The target is a DNA-binding protein from Mycobacterium, possibly a single domain of it. Its site lies mostly on beta strands, with some loop and helix alongside.

Target sequence: MVAVLREVTAAPFANVRVDPAVTMSLLQRAAKDQATLVISYLDAAGVATQRVVAPITLRGGQLVAFDSSSGRLRDFAIHRITSVVSAHDR

The binder is a nanobody (VHH), which starts as: QVQLQESGGGLVQAGDSLRLSCTTSGSISSISEIGWFRQAPGEEREFGASISRGGDAGYADSVKGRFTISRDNAKNTVYLQMNSLKAEDTAVYYCAAFVIDRLDGGTYTYYWGQGTQVTVSS

The predicted pose of the binder on its target:
């Protein structure tokens, strides 16, 4: 079961089930605290990737965050974020 | 440590243009992304525009076609040219600089300016 495997794949980080309200709260807290998160993101083609992001603002179901892989500010559709974990304490 | 100084805000009429400047304390070439966010009273801070070290610009849909972001590396300055201003563009505009610390495991640091008020009257 894919959902079960996702719940156990990030051993060094706190695992967070995807619940839109919980996801929103974690993103808002990270933006306020200038904290870094690891998110799993499902793109429009259905490909899931993990990204290290610094959340900046949330508006209209979108997250604007600084994305480590591109070195750019990117917007992410919050409904496509499939998991959120705290990054290592650094 | 990056310090940011915004300037160029003020009171203008709808349809007018205004140019904001953001000057950095260090070389702008070392900053991964720099851009502008805005906050209207009672609202969350909203992305406006940003520009990468390589010169690639990005814009929120609400300002695309009206705002242009650019950079002058020699002056360590990023500009936001705002054309066709509307009452809904009224906000405090903040400059933000985003820096990657590769030595610290890819940790990100970002800095905010103090903001400059833009008021657009009808």
């Amino acid at each position: 079961m894919v959902a079960v495997l996702r719940e156990v794949t990030a051993a060094p980080f706190a695992n967070v089930r995807v619940d839109p309200a919980v996801t929103m709260s974690l993103l808002q807290r990270a933006a306020k605290d200038q904290a870094t998160l690891v998110i799993s993101y499902l793109d429009a083609a259905g490909v899931a990737t993990q990204r290290v992001v610094a959340p900046i603002t949330l508006r209209g179901g979108q997250l604007v965050a600084f994305d480590s892989s591109s070195g750019r500010l990117r917007d992410f559709a919050i409904h496509r974020i499939t998991s959120v974990v705290s990054a290592h304490d650094r | 440590q990056v310090q940011l100084q915004e300037s160029g805000g003020g009171l203008v009429q709808a349809g007018d243009s205004l140019r904001l400047s953001c000057t950095t304390s260090g070389s702008i070439s070392s900053i991964s992304e720099i851009g502008w966010f805005r906050q209207a009273p009672g609202e969350e801070r909203e992305f406006g525009a940003s520009i990468s070290r390589g010169g690639d610009a990005g814009y929120a849909d609400s300002v695309k076609g009206r705002f242009t972001i650019s950079r002058d590396n020699a002056k360590n300055t990023v500009y936001l040219q705002m054309n066709s201003l509307k009452a809904e563009d009224t906000a405090v505009y903040y400059c933000a600089a985003f820096v990657i610390d590769r030595l610290d495991g890819g940790t990100y640091t970002y800095y905010w300016g103090q903001g400059t008020q833009v008021t657009v009257s009808s």

Numbering is sequential along each chain and follows no antibody scheme. The target's site mixes nonpolar residues (A54, I56, V64, F66, L73) with polar ones (Q34, T36, T57, S68) and arginines (R59, R72, R90). All structures and outcomes here are computed, not measured, with each effect judged by comparing predicted interfaces.

## Trial 1: F98→D

The edit puts an aspartate in place of F98 in CDR3. The starting design has no reliable pose, so the phenylalanine's contacts are unknown. The variant is predicted to bind more weakly and is dropped. Its pose is uncertain too, leaving no contacts to explain the result.

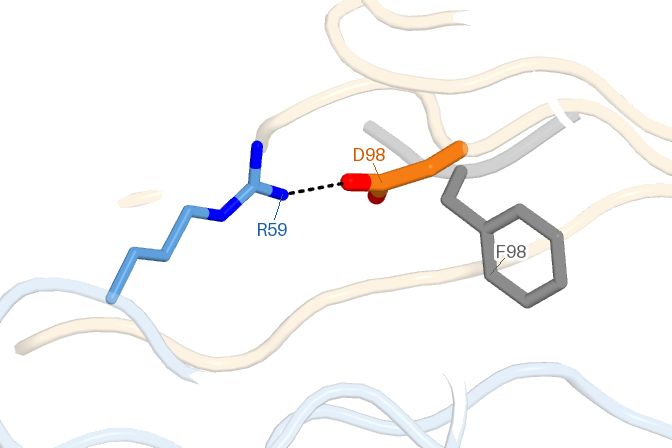
F98→D near target R59, with the old binder laid onto the new pose, the old side chain in gray, the new one in orange and the target in blue. Only one of the repeated predictions is pictured each time, with dashes for its possible hydrogen bonds; the description keeps to bonds found in a majority of the models.

## Trial 2: D104→N

CDR3 residue D104, whose contacts are likewise unknown, becomes its neutral amide counterpart. This is predicted to strengthen binding, and the variant becomes the current lead. The nanobody now takes a definite pose, with N104 just grazing target R90. So faint a contact does not explain the gain, especially as an acid would normally suit an arginine neighbour.

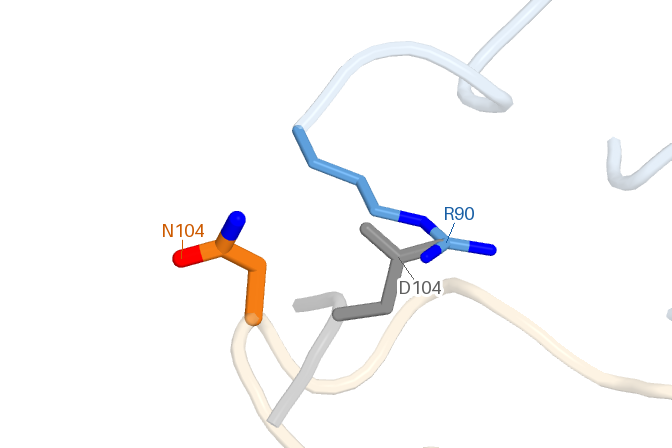
D104→N beside target R90, with the old binder laid onto the new pose.

## Trial 3: F98→H

In the current lead, binder F98 rests against target I56, F66 and L73. With histidine there, the design is a far poorer predicted binder, and F98 stays. The variant cannot be placed reliably on the target. A smaller, more polar ring is probably a poor match for this wholly hydrophobic patch.

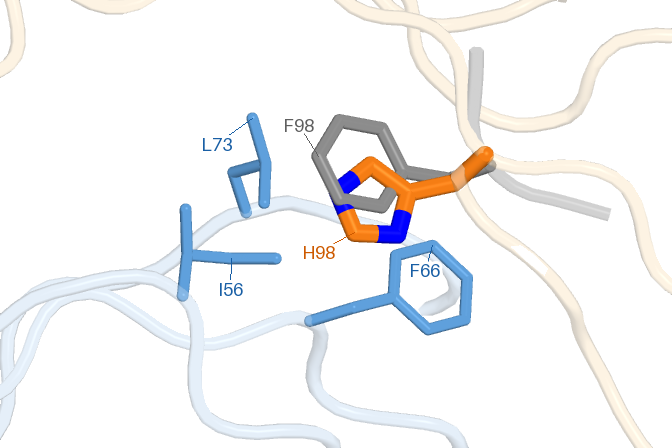
F98→H with target I56, F66 and L73.

## Trial 4: A57→T/Y108→I

A57 in CDR2 lightly touches target R72. Y108 in CDR3 lies across target T36, V52, V53, A54, F66 and S68, and hydrogen-bonds to S68. The variant is predicted to bind much more tightly, and both edits enter the current lead.

Binder T57 still only brushes R72. I108 gives up T36 and the hydrogen bond but keeps the other packing, while binder framework residue R45 gains a backbone hydrogen bond to target T57. The compact isoleucine may let the nanobody sit better against the strands, though neither edit is tested alone.

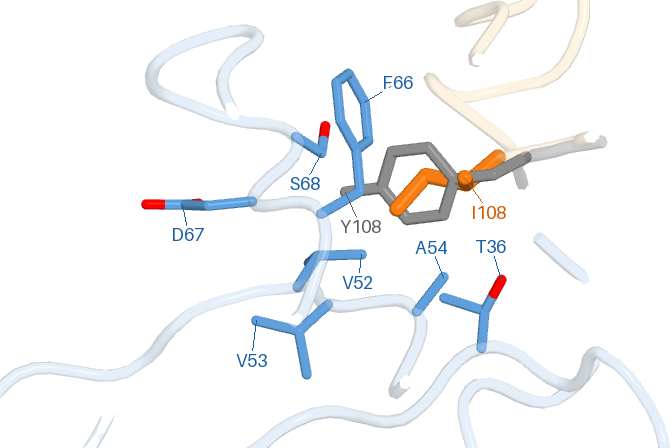
Y108→I among target T36, V52, V53, A54, F66 and S68.

## Trial 5: F98→R/Y110→F

Both edits are in CDR3. F98 covers target I56, F66 and L73. Y110 packs against target Q34, A54 and I56, makes a backbone hydrogen bond to Q34, and hydrogen-bonds to the backbone of P55. Together the edits are predicted to weaken binding greatly, and neither is kept.

No dependable pose remains. Given trial 3, a charge on the hydrophobic patch is a likely cause, but the loss of the tyrosine hydroxyl may contribute.

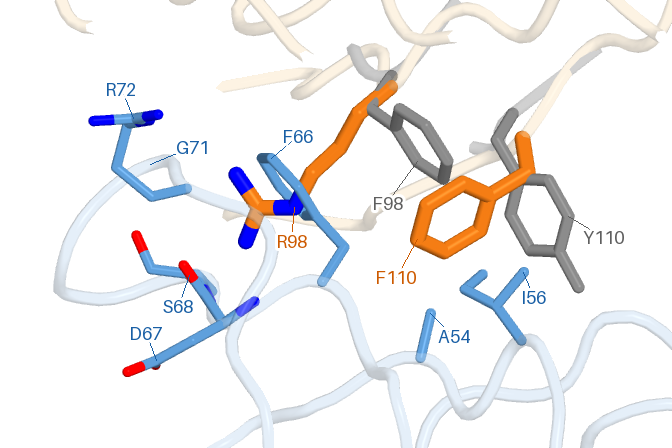
F98→R/Y110→F laid onto the earlier design's pose, with target residues including A54, I56, F66 and R72.

## Trial 6: E33→D

E33 in CDR1 lies against target R72 and L73, forming a salt bridge with the arginine and a hydrogen bond to the leucine's backbone. Shortened to aspartate, it gives a much poorer predicted binder, so the glutamate stays.

D33 loses those interactions and meets target F66 instead. Binder D56 loses its backbone hydrogen bond to R72, although I108 gains one to target T36. Since the charge is unchanged, the position appears to need glutamate's extra reach.

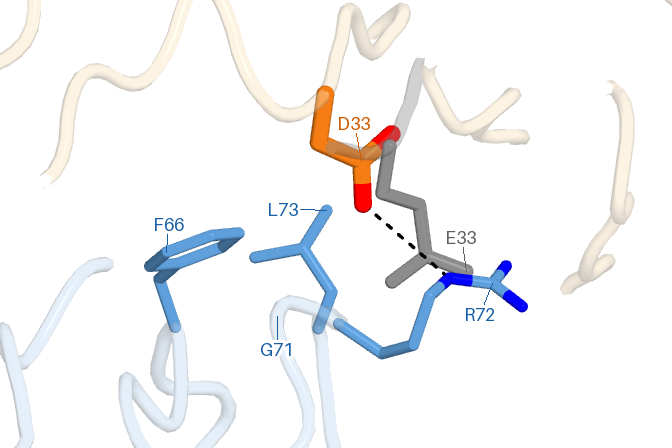
E33→D with target F66, G71, R72 and L73.

## Trial 7: G58→A/I108→T

G58 in CDR2 makes marginal contact with target R72, and binder I108 sits on target V52, V53, A54, F66 and S68. This variant is predicted to bind far more weakly and is set aside.

A58 remains marginal, and T108 packs only against A54 and F66. Backbone hydrogen bonds form from binder T108 to target T36 and from binder G106 to target S68, while that from Y110 to target Q34 disappears. Threonine may offer too little nonpolar surface, or alanine may strain a backbone that needs glycine; the trial cannot separate the two.

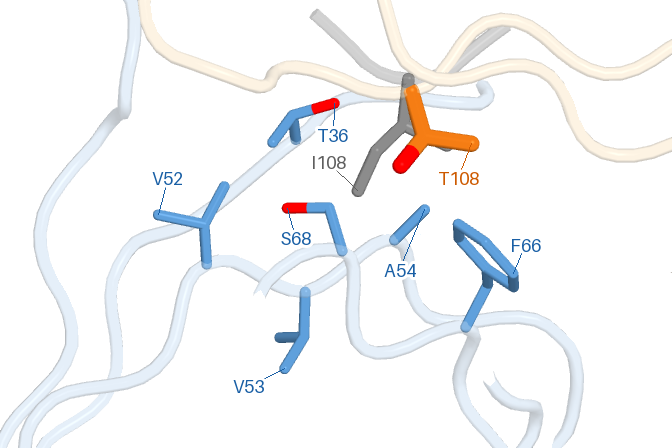
I108→T with target T36, V52, V53, A54, F66 and S68.

## Trial 8: F98→T/G106→R

Threonine replaces the binder ring that contacts target I56, F66 and L73, and arginine replaces a CDR3 glycine that skims target S68. The pair is predicted to weaken binding sharply, leaving the current lead unchanged. The pose becomes uncertain. Threonine is probably too small and polar to cover the patch, in line with the other F98 edits, though R106 may share the blame.

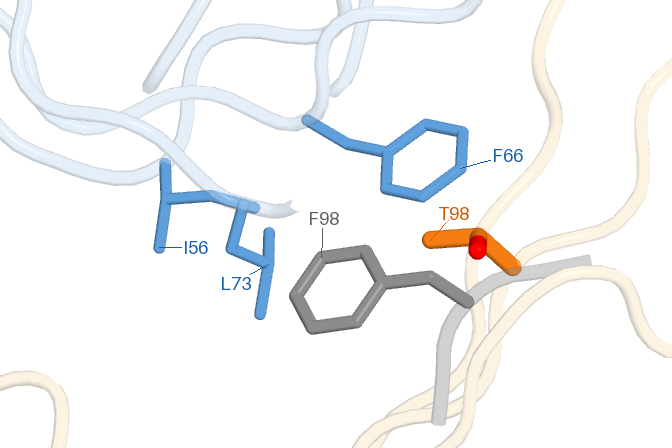
F98→T facing target I56, F66 and L73.

## Trial 9: R102→F/Y110→F

R102 in CDR3 just reaches target S68. Binder Y110 lies on target Q34, A54 and I56, with hydrogen bonds to Q34 and P55. With phenylalanine at both positions, the design is a poorer predicted binder and is not kept.

F102 has no consistent contact. F110 keeps the packing but neither hydrogen bond, and binder R45 now rests on target T57 without bonding to it. The missing hydroxyl is a plausible cause, although the edit at 102 confounds that reading.

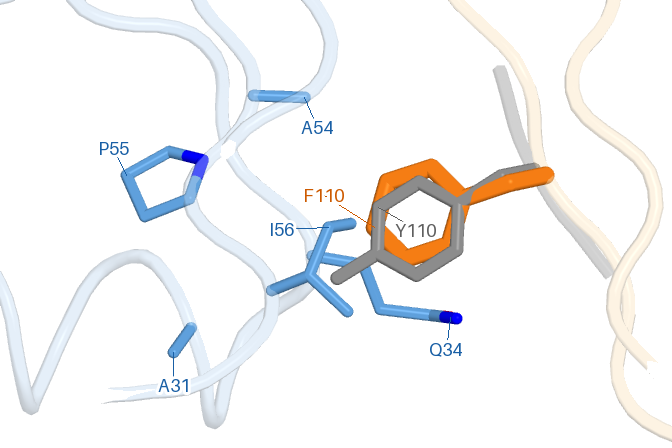
Y110→F with target A31, Q34, A54, P55 and I56.

## Trial 10: D56→K/Y110→L

D56 in CDR2 has a backbone hydrogen bond to target R72, while binder Y110 engages target Q34, A54, P55 and I56. The variant is predicted to bind more weakly, and the current lead stands.

K56 hardly reaches R72. L110 retains packing with Q34 and I56 only, and the bond from binder R45 to target T57 goes. Binder E33 gains contact with target F66, and I108 a backbone hydrogen bond to target T36. Repulsion between lysine and arginine, the loss of the tyrosine, or both could be responsible.

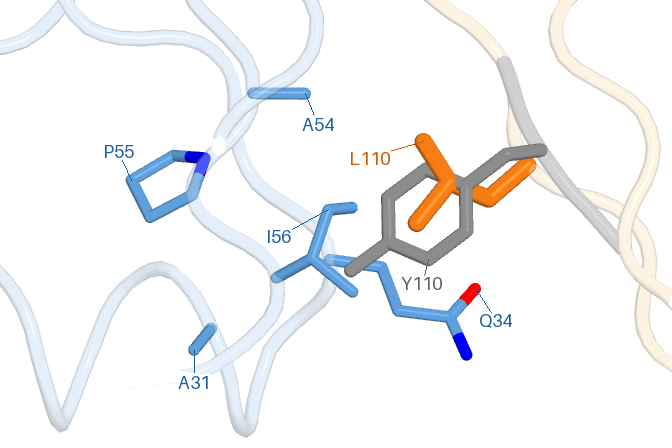
Y110→L with target A31, Q34, A54, P55 and I56.

## Trial 11: G106→Y

Binder G106, in glancing contact with target S68, becomes a tyrosine. Predicted binding is essentially unchanged, and the edit is not carried forward. Y106 only brushes target V52 and S68. The position seems to lie at the rim of the interface, where a large ring fits but buries little.

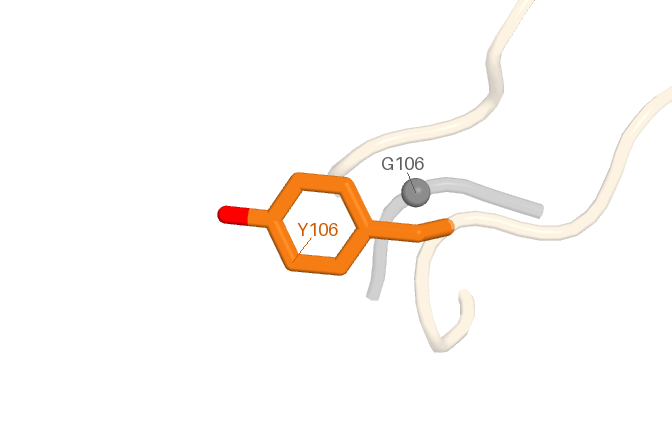
G106→Y, with no target residue close enough to be drawn.

## Trial 12: S50→R/S52→L

In CDR2, S50 lightly contacts target R72 and L73, and S52 sits against R72. Enlarging both is predicted to weaken binding severely, so the serines stay. The variant has no trustworthy pose. Bulkier side chains may crowd R72, and R50 would bring a like charge close to it, but the effect of each edit is unresolved.

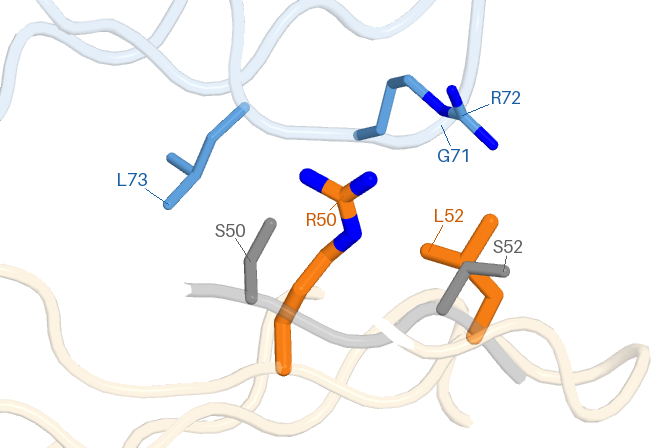
S50→R/S52→L with target G71, R72 and L73.

## Trial 13: G105→P

G105 in CDR3, which has no persistent target contact, becomes proline. The variant is predicted to bind about as tightly as the current lead, which keeps its glycine. P105 makes only a passing contact with target S68. The loop apparently tolerates a stiffer backbone here without profiting from it.

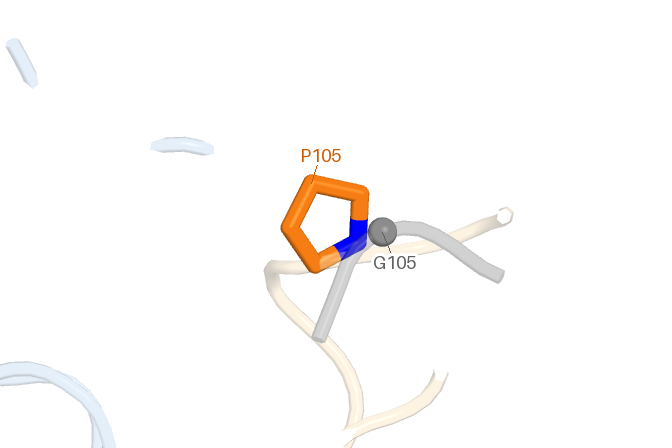
G105→P, with no target residue near enough to appear.

## Trial 14: S50→V

Valine replaces binder S50, which grazes target R72 and L73. The result is a far poorer predicted binder and is discarded.

V50 packs against L73, and contacts shift widely. Binder E33 gains packing with target F66, and G106 a backbone hydrogen bond to target S68. Binder D56 trades its backbone bond to R72 for a salt bridge, while R45 and Y110 lose their backbone bonds to target T57 and Q34. A branched side chain may push the nanobody out of register, and a need for a small residue here would also fit trial 12.

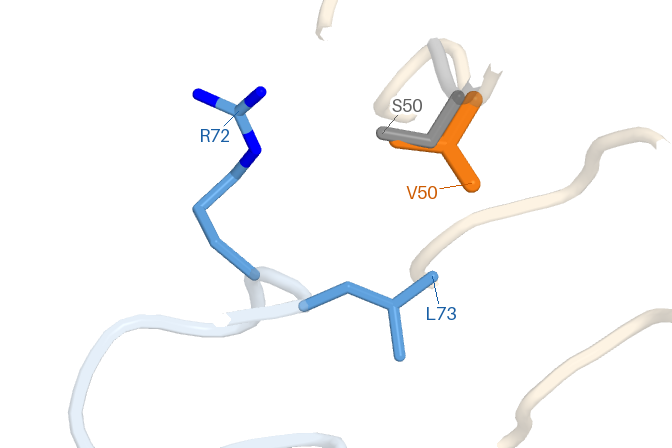
S50→V beside target R72 and L73.

## Trial 15: Y110→F

This edit removes only the hydroxyl of binder Y110, a residue that packs with target Q34, A54 and I56 and bonds to Q34 and P55. It is predicted to weaken binding, and the tyrosine is retained.

As in trial 9, the ring keeps its packing while its hydrogen bonds vanish, along with the bond from binder R45 to target T57. The hydroxyl's link to the P55 backbone probably helps align this side of the interface.

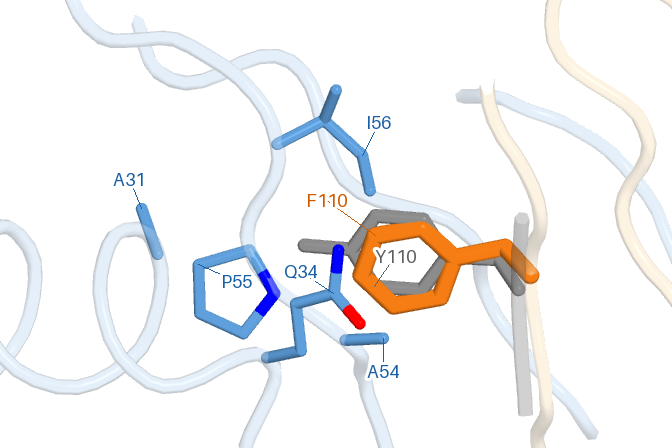
Y110→F among target A31, Q34, A54, P55 and I56.

## Trial 16: I28→V/S32→N

In CDR1, I28 has no lasting contact with the target, and S32 rests on target F66. The variant is predicted to bind more tightly and becomes the current lead.

V28 also lacks a stable contact, and N32 only skims target F66 and G71. In CDR3, G106 and I108 gain backbone hydrogen bonds to target S68 and T36, so the benefit may be indirect. Those bonds also appear in poorer variants, but here they come without the loss of others. Neither edit can be credited alone.

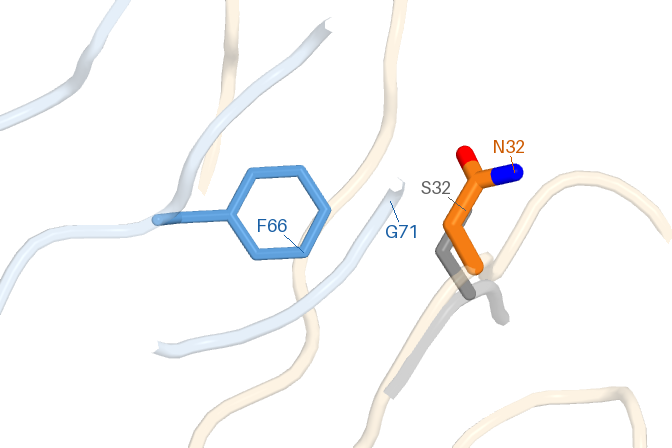
S32→N with target F66 and G71.

## Trial 17: Y110→L

Leucine replaces binder Y110, which still lies on target Q34, A54 and I56 and bonds to Q34 and P55. This makes a poorer predicted binder, and the edit is dropped. L110 keeps packing with Q34 and I56 but loses A54 and the hydrogen bonds, and binder R45 again loses its bond to target T57. As with phenylalanine, nonpolar contact alone seems unable to replace tyrosine.

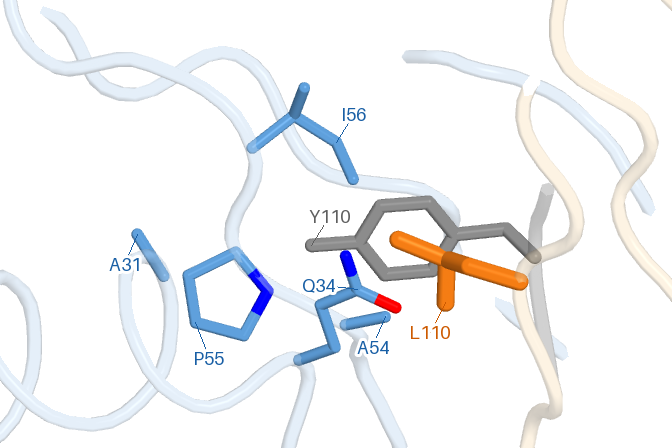
Y110→L among target A31, Q34, A54, P55 and I56.

## The final design

The best design is that of trial 16, carrying I28→V/S32→N/A57→T/D104→N/Y108→I. It is predicted to bind far more tightly than the start, and its interface is modelled with confidence.

Final sequence: QVQLQESGGGLVQAGDSLRLSCTTSGSVSSINEIGWFRQAPGEEREFGASISRGGDTGYADSVKGRFTISRDNAKNTVYLQMNSLKAEDTAVYYCAAFVIDRLNGGTITYYWGQGTQVTVSS

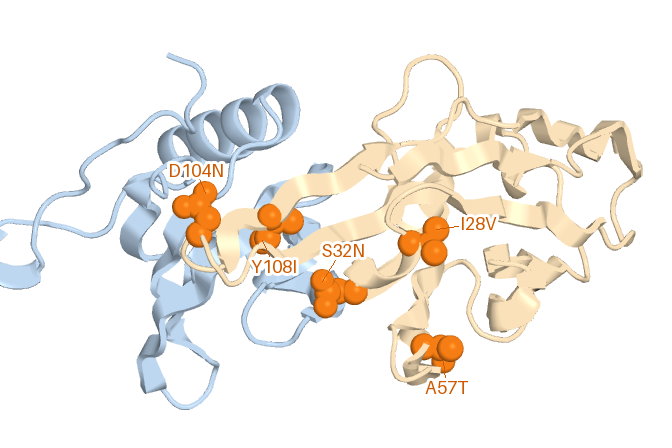
The final complex, with the target in pale blue, the binder in pale orange and the side chains that differ from the start as orange spheres.

## What the target wants

The predictions favor a hydrophobic centre supplied by CDR3: phenylalanine at 98 over target I56, F66 and L73, and isoleucine at 108 along target V53, A54 and F66, though the evidence for 108 comes from paired edits. In the model, binder framework residues F37, F47 and W112 extend this surface and E43 forms a salt bridge with target R59, but these positions are untested.

Around the centre, they favor precisely placed polar groups. Binder position 110 does best with tyrosine, whose hydroxyl reaches the backbone of target P55, and 33 with glutamate, long enough to engage target R72 and the L73 backbone. Small serines at binder 50 and 52 suit the space beside R72, to which S50 hydrogen-bonds in the final model.

The predictions disfavor polar or charged residues at binder 98, a shorter acid at 33, a purely nonpolar residue at 110 and added bulk at 50, and possibly positive charge near target R72. Tyrosine at 106 and proline at 105 are tolerated but bring no predicted gain.